Scientist: The target is a putative DUF167 domain protein from Erysiphaceae, possibly just one domain of it: MVTSPKALRYVATSNKRGFVGCIYLNCYIKTGVSAARHGILSVMTSHVSIGVSAKPRHNQANKAVGEIISQSLSWPRSDVEIIKGHKSQLKTVAIKGVVINGEEDEYLAKIRSKLEQNSIL
The starting design is a 66-residue minibinder: DEEEEKVRELAVVIRELIELARGGRGGREYKEFQADFIERRAKNFSPRHRRYLERLLREVRRAIRQ

Here is the predicted structure of the unmutated complex.
Amino acid sequence: MVTSPKALRYVATSNKRGFVGCIYLNCYIKTGVSAARHGILSVMTSHVSIGVSAKPRHNQANKAVGEIISQSLSWPRSDVEIIKGHKSQLKTVAIKGVVINGEEDEYLAKIRSKLEQNSIL
Amino acid sequence: DEEEEKVRELAVVIRELIELARGGRGGREYKEFQADFIERRAKNFSPRHRRYLERLLREVRRAIRQ
Repeated sequence: MVTSPKALRYVATSNKRGFVGCIYLNCYIKTGVSAARHGILSVMTSHVSIGVSAKPRHNQANKAVGEIISQSLSWPRSDVEIIKGHKSQLKTVAIKGVVINGEEDEYLAKIRSKLEQNSIL
Repeated sequence: DEEEEKVRELAVVIRELIELARGGRGGREYKEFQADFIERRAKNFSPRHRRYLERLLREVRRAIRQ
């Protein structure tokens, strides 16, 4: 099986059991888009493209990204956090509260599918 | 024996799901997604072990409805 480029990846938590973990999303953020393009634009091989309407100041884009991902996945907002790229269009978003026992690739595929189902394009 | 170890591991995960379901984090959709994914794994075991795991999974579903 060919390892996919890293739009999504699973990371086990520090508790080392592999049953609770995170999914990291590599995101590219396009600001200043129309309201109709506010949301997940596409899920590419290497990243998730996200549109944020208006041209928000520093922390407003990060809040919008978190809200978009939380709503798209029906995931608790507090479990969606920007962990890298706070001031960049290239952001890493952590999705916490992942409870699994093996089959991480299938779980990632289901998460990718939910993102795609909620994408605008 | 190998199956029994895997059943114990999955039971630990299901107990994590019970705590998640009882907590105030997330809505029904989030909790159901997590439960659905794990429930598929339980079907791969012998009838005796499957019945045990399904009993635990019913506790998850009950907690979600609360």
How does it sit?

Colleague: Structures and outcomes alike are computed here, with no experiment behind them. On the binder's first helix, Glu9, Leu10, Val12, Val13 and Leu17 cover target Phe19, Val99 and Asn101. Its loop residue Arg25 pairs with target Asp79. From its second helix, Tyr30, Phe33 and Phe37 rest on a target surface that includes Trp75, Tyr107 and Lys110.

Scientist: Would the Val12Gly, Phe37Leu variant bind more weakly than this parent sequence, or more strongly?

Colleague: More weakly, by prediction. Gly12 loses target Phe19, while Leu37 keeps target Ile100 and Tyr107 but no longer reaches Glu103, Glu106 or Lys110. The binder shifts, and its Val13 and Leu17 lose their packing too.

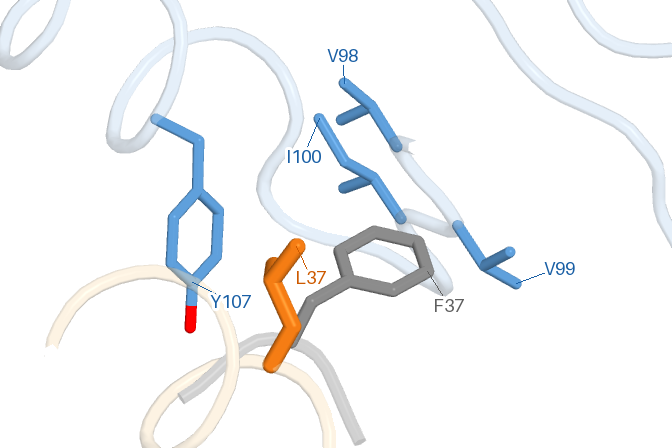
Phe37Leu near target Ile100 and Tyr107, with the old binder laid onto the new pose, the old side chain gray, the new orange and target residues blue. In every panel, a dashed line is a polar contact in that particular model; a bond that most other predictions lack is treated as absent in the text.

Scientist: Do Phe37Trp and Arg41Asn make a better or a worse binder?

Colleague: A far worse one is predicted, with no reliable placement. Binder Arg41 forms a salt bridge with target Glu103 and hydrogen bonds to the Asn101 and Gly102 backbone. Asparagine is shorter and uncharged, and tryptophan may also crowd the site.

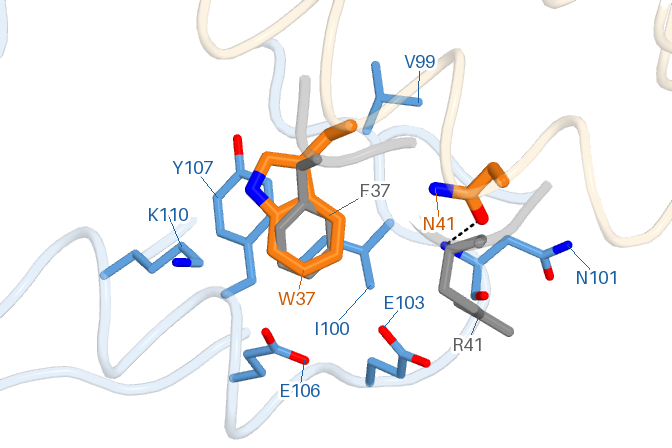
Phe37Trp and Arg41Asn near target Asn101, Glu103 and Tyr107.

Scientist: Suppose Arg40Asn and Arg41His go in. What happens to binding?

Colleague: Predicted binding drops sharply, and the pose becomes uncertain. Binder Arg40 and Arg41 pair with target Glu106 and Glu103, respectively. Losing both salt bridges probably outweighs any relief of repulsion between Arg40 and target Lys110.

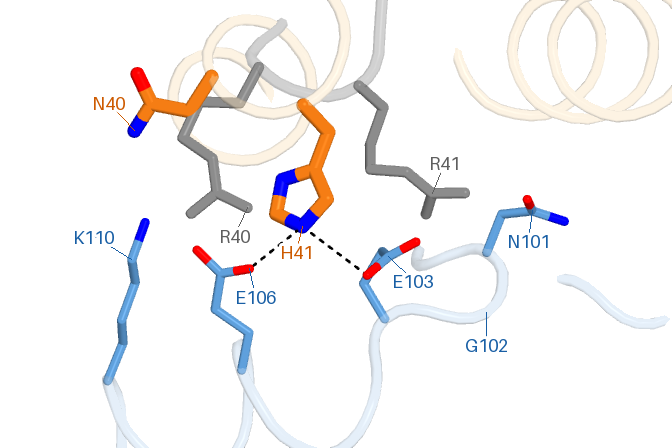
Arg40Asn and Arg41His near target Glu103, Glu106 and Lys110.

Scientist: Do Phe37Tyr and Arg41Leu strengthen the binder's hold?

Colleague: No, the modelled hold is much weaker, with no dependable pose. Leucine cannot reproduce arginine's polar bonds to the target loop, and tyrosine adds a hydroxyl to accommodate. Either could be responsible.

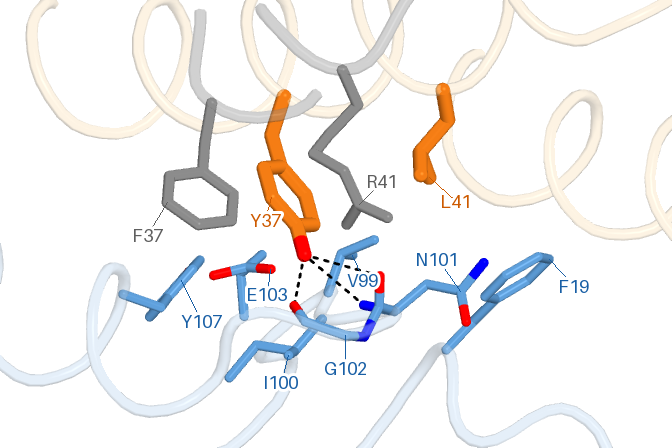
Phe37Tyr and Arg41Leu near target Ile100, Glu103 and Tyr107.

Scientist: Does binding rise after Val12Gly and Gln34Ala?

Colleague: Yes, it is predicted to rise, and this becomes the parent sequence. Gly12 only grazes target Phe19, and Ala34 gives up hydrogen bonds to target Gly97 and Tyr107. The binder resettles: its Glu9 bonds to target Asn101, and its Glu16 and Leu20 meet target Val20 and Gly97, although contacts with target Ser74 and Pro76 go. Smaller side chains may allow a better seating, but neither edit is tested alone.

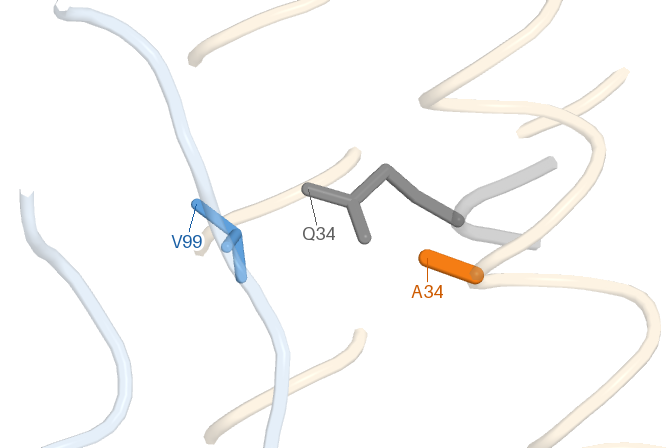
Gln34Ala near target Val99, with the old binder laid onto the new pose.

Scientist: How does predicted affinity change with Arg25Lys?

Colleague: It holds steady, so Arg25 stays. Lysine loses the salt bridge to target Asp79, but binder Glu29 and Arg41 gain contacts with target Lys114 and Tyr107, which may compensate.

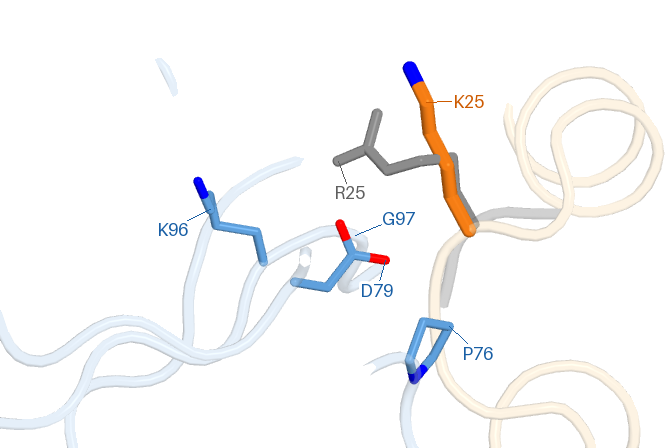
Arg25Lys near target Pro76 and Asp79.

Scientist: Would the Leu20Phe, Gly26Lys variant bind more weakly or more strongly?

Colleague: Far more weakly, the prediction suggests, and its position is unresolved. Binder Leu20 lies against target Gly97 and Val99, and the binder's Gly26 backbone bonds to target Asp79. A ring may not fit, or the loop may need glycine's flexibility.

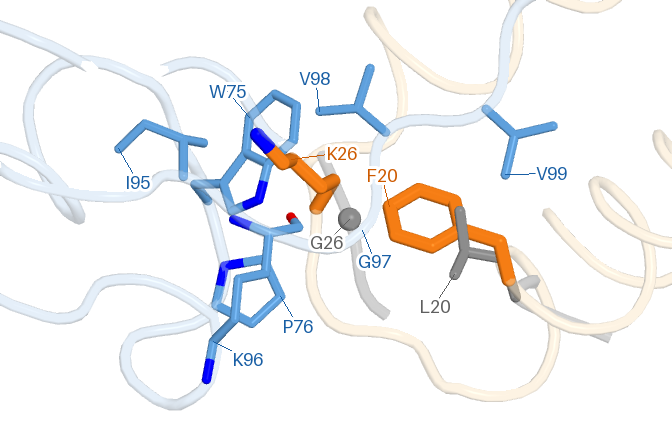
Leu20Phe and Gly26Lys laid onto the earlier pose, near target Trp75, Gly97 and Val99.

Scientist: Could you assess whether Phe33Lys makes a better or a worse binder?

Colleague: A much worse one, as modelled, without a trustworthy pose. Binder Phe33 packs against target Glu106, Tyr107 and Lys110. Lysine removes that aromatic face and probably brings a positive charge close to Lys110.

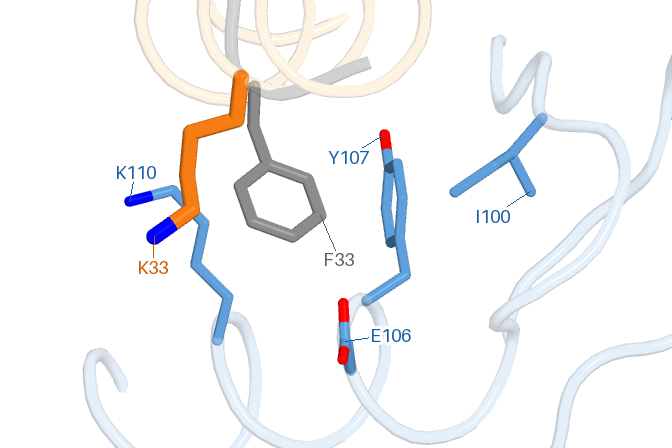
Phe33Lys laid onto the earlier pose, near target Glu106, Tyr107 and Lys110.

Scientist: What happens to binding with Glu9Asp?

Colleague: It is expected to stay put, and the edit is not kept. The shorter acid still touches target Phe19 but loses the hydrogen bond to Asn101, which apparently matters little here.

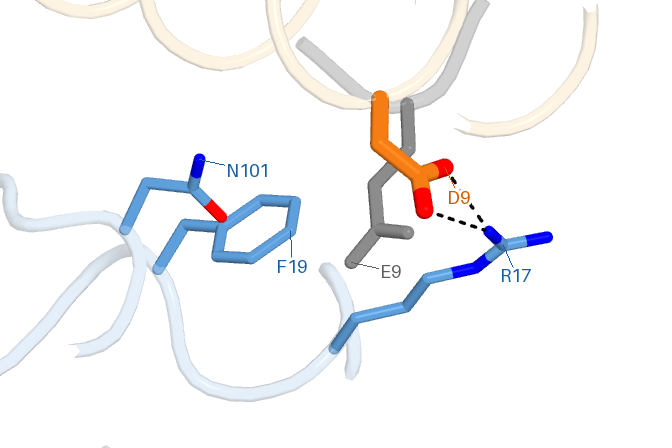
Glu9Asp near target Arg17, Phe19 and Asn101.

Scientist: Do Ala34Lys and Phe37Trp strengthen the hold?

Colleague: No, computed binding is far weaker, and no convincing pose emerges. In the parent sequence, Ala34 has no lasting contact and Phe37 rests on target Glu103. Both edits add bulk, which may obstruct that seating.

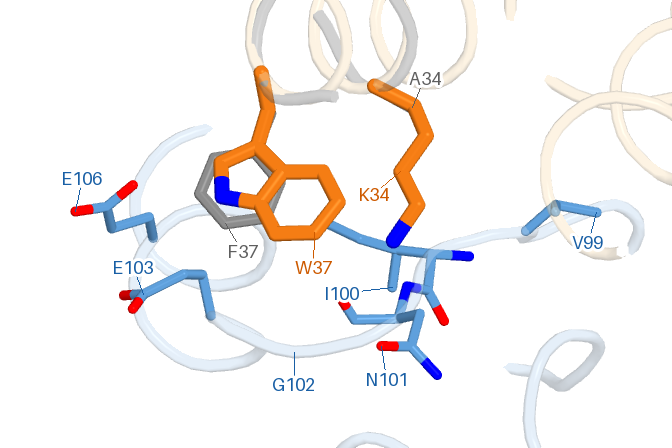
Ala34Lys and Phe37Trp laid onto the earlier pose, near target Val99, Glu103 and Glu106.

Scientist: Can you determine whether binding rises after Glu9Thr and Tyr30Phe?

Colleague: It rises in the prediction, and both join the parent sequence. Thr9 keeps target Phe19 but drops the bond to Asn101. Phe30 retains target Trp75, Tyr107 and Ile111 and adds Lys110. Shedding the hydroxyl plausibly suits this largely nonpolar patch, though the two edits' contributions cannot be separated.

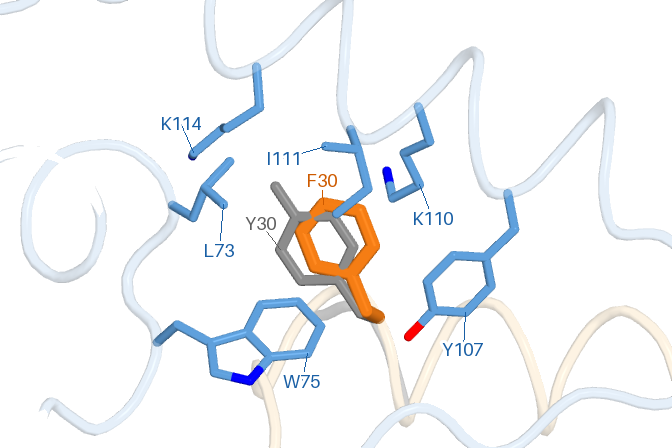
Tyr30Phe near target Trp75, Tyr107, Lys110 and Ile111.

Scientist: Describe the change in predicted affinity from Thr9Met and Gly26Gln.

Colleague: Predicted affinity falls steeply. Met9 still meets target Phe19, while Gln26 trades the backbone bond to target Asp79 for packing on Trp75 and a bond to the Gly97 backbone. Despite gains elsewhere, binder Leu20, Arg25 and Phe30 lose packing with target Gly97, Asp79 and Tyr107, respectively. A rearranged loop may be the cause.

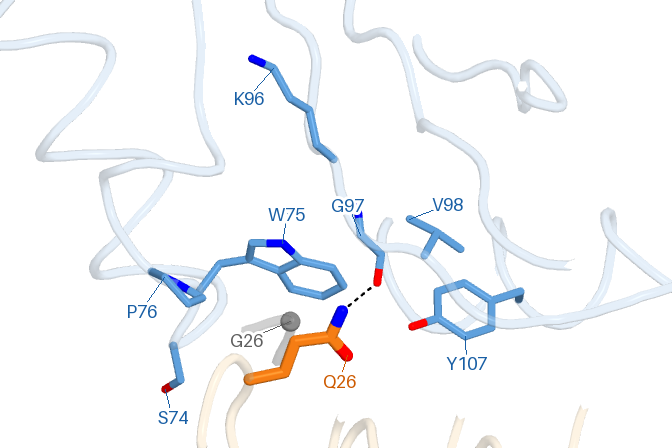
Gly26Gln near target Trp75, Gly97 and Tyr107.

Scientist: Would the Leu17Tyr variant be weaker than the parent sequence, or stronger?

Colleague: Much weaker is the expectation, and it cannot be placed reliably. Binder Leu17 sits against target Val99, a nonpolar contact that probably lacks room for a large ring with a polar tip.

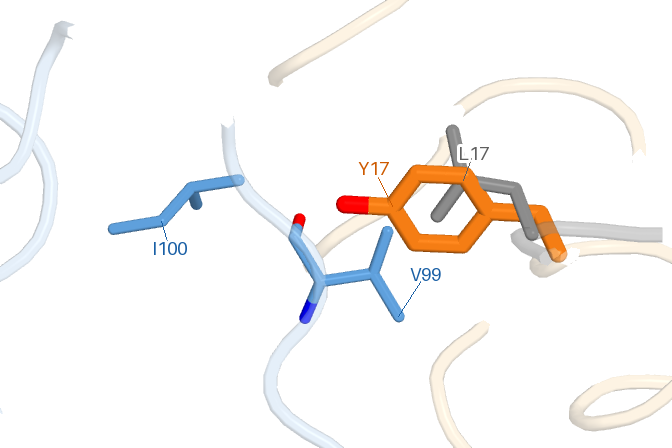
Leu17Tyr laid onto the earlier pose, near target Val99 and Ile100.

Scientist: Does Gly27Ser turn this into a better or a worse binder?

Colleague: Neither; it is predicted to be comparable, so Gly27 stays. Serine firms up a glancing contact with target Trp75, while binder Glu16 loses target Val99, perhaps an even exchange.

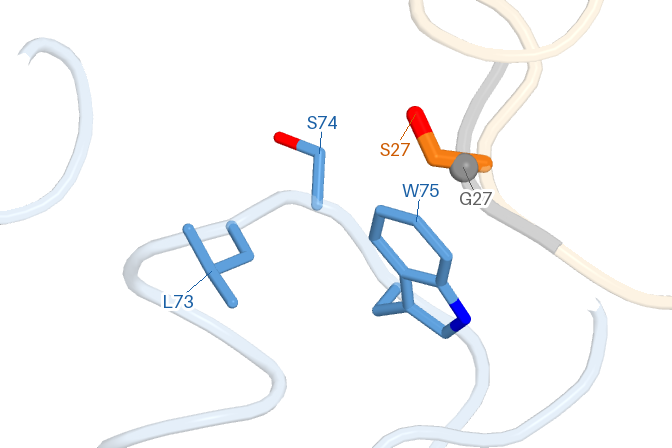
Gly27Ser near target Leu73, Ser74 and Trp75.

Scientist: If Leu20Trp and Phe30Met are introduced, what happens to binding?

Colleague: Modelled binding decreases greatly, leaving the pose in doubt. Tryptophan may be too large where binder Leu20 meets target Gly97 and Val99, and methionine lacks the flat ring that binder Phe30 sets against target Trp75 and Tyr107.

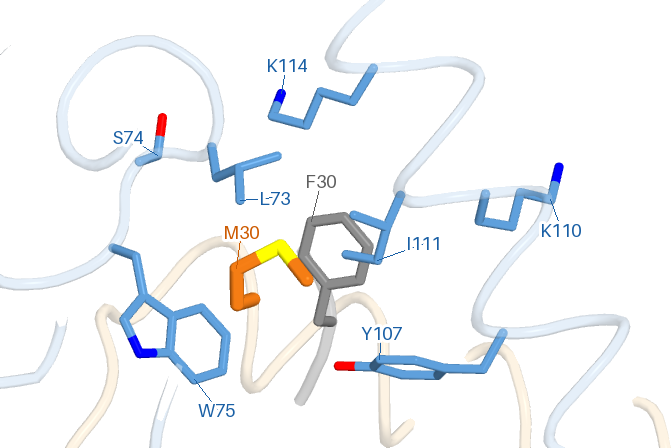
Phe30Met near target Trp75, Tyr107 and Ile111.

Scientist: Do Gly26Met and Lys31Ala tighten the binder's grip?

Colleague: No, the predicted grip is far weaker, with no credible placement. Binder Lys31 has no stable target contact, so I suspect the loss of Gly26, whose backbone bonds to target Asp79. An effect of Lys31Ala on the binder's own fold remains possible.

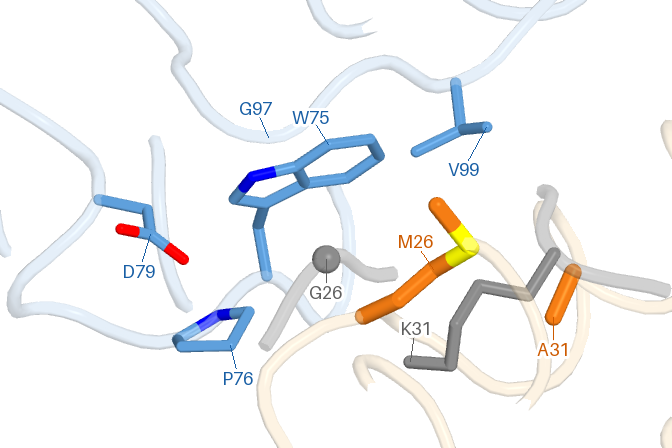
Gly26Met and Lys31Ala near target Trp75, Pro76 and Asp79.

Scientist: Does binding rise after Val13Ser?

Colleague: Yes, computed binding rises, and Ser13 enters the parent sequence. Valine packs against target Phe19 and Asn101, whereas serine hydrogen bonds to Asn101. Binder Thr9 also gains a backbone hydrogen bond to that residue, though binder Glu16 loses target Val99. A small hydroxyl seems to suit this polar spot.

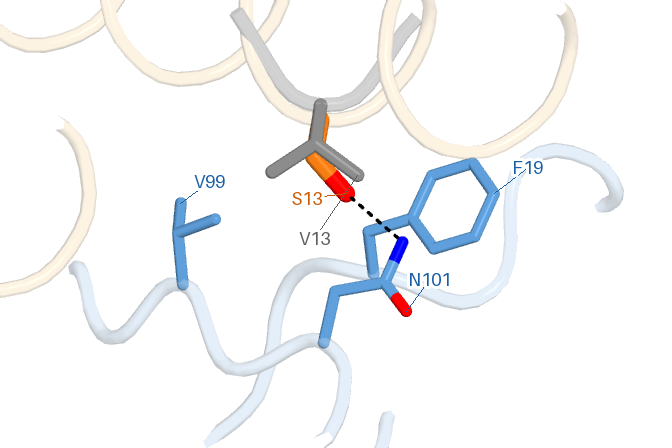
Val13Ser near target Phe19, Val99 and Asn101.

Scientist: What change in predicted affinity follows Asp1Ser and Gly27Ser?

Colleague: It holds steady, and neither edit is kept. Binder position 1 has no lasting contact either way. Ser27 packs against target Trp75 and binder Phe30 reaches target Lys114, with no evident benefit.

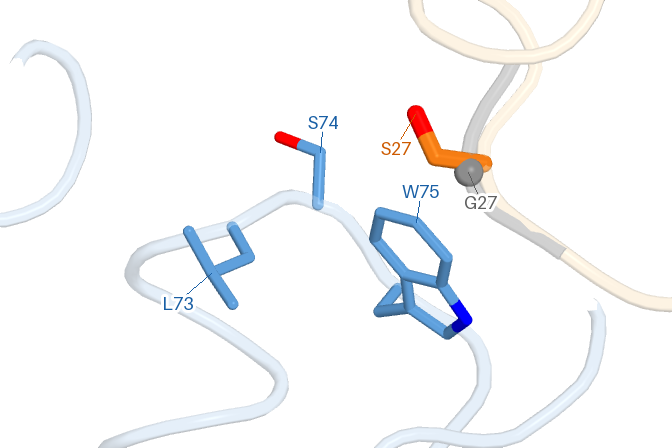
Gly27Ser beside target Leu73, Ser74 and Trp75.

Scientist: Which design is best overall?

Colleague: The one carrying Glu9Thr, Val12Gly, Val13Ser, Tyr30Phe and Gln34Ala. It is predicted to bind far better than the start, with a confidently modelled interface: DEEEEKVRTLAGSIRELIELARGGRGGREFKEFAADFIERRAKNFSPRHRRYLERLLREVRRAIRQ

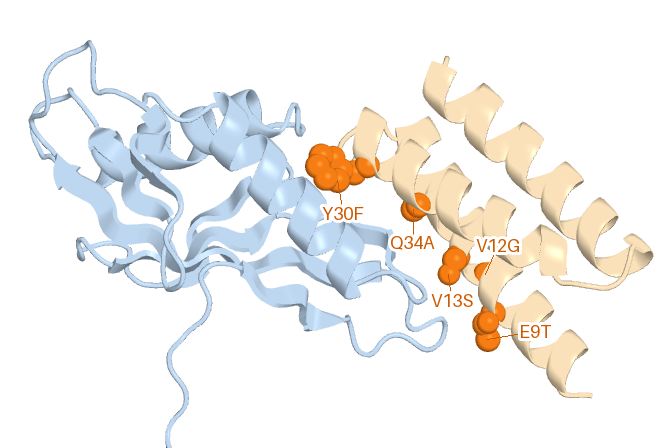
The final complex, with the target pale blue, the binder pale orange and side chains that differ from the start as orange spheres.

Scientist: What does this target want from a binder?

Colleague: The predictions favor phenylalanines at binder positions 30 and 33, covering the target patch around Trp75, Tyr107 and Lys110, with Phe37 beside target Glu103. They favor leucines at 17 and 20 against target Val99 and Gly97, and a small polar residue at 13 for target Asn101, which binder Thr9 and Arg41 also engage. Small residues at 12 and 34 do well together.

Around that core, binder Glu16 pairs with target Arg17, binder Glu29 with target Lys110 and Lys114, and binder Arg25 with target Asp79, though lysine is tolerated at 25.

The clearest things to avoid are tyrosine at 17 and lysine at 33. The predictions also disfavor aromatic residues at 20 and replacing binder Gly26, Phe37 or Arg41, although that evidence comes only from paired edits.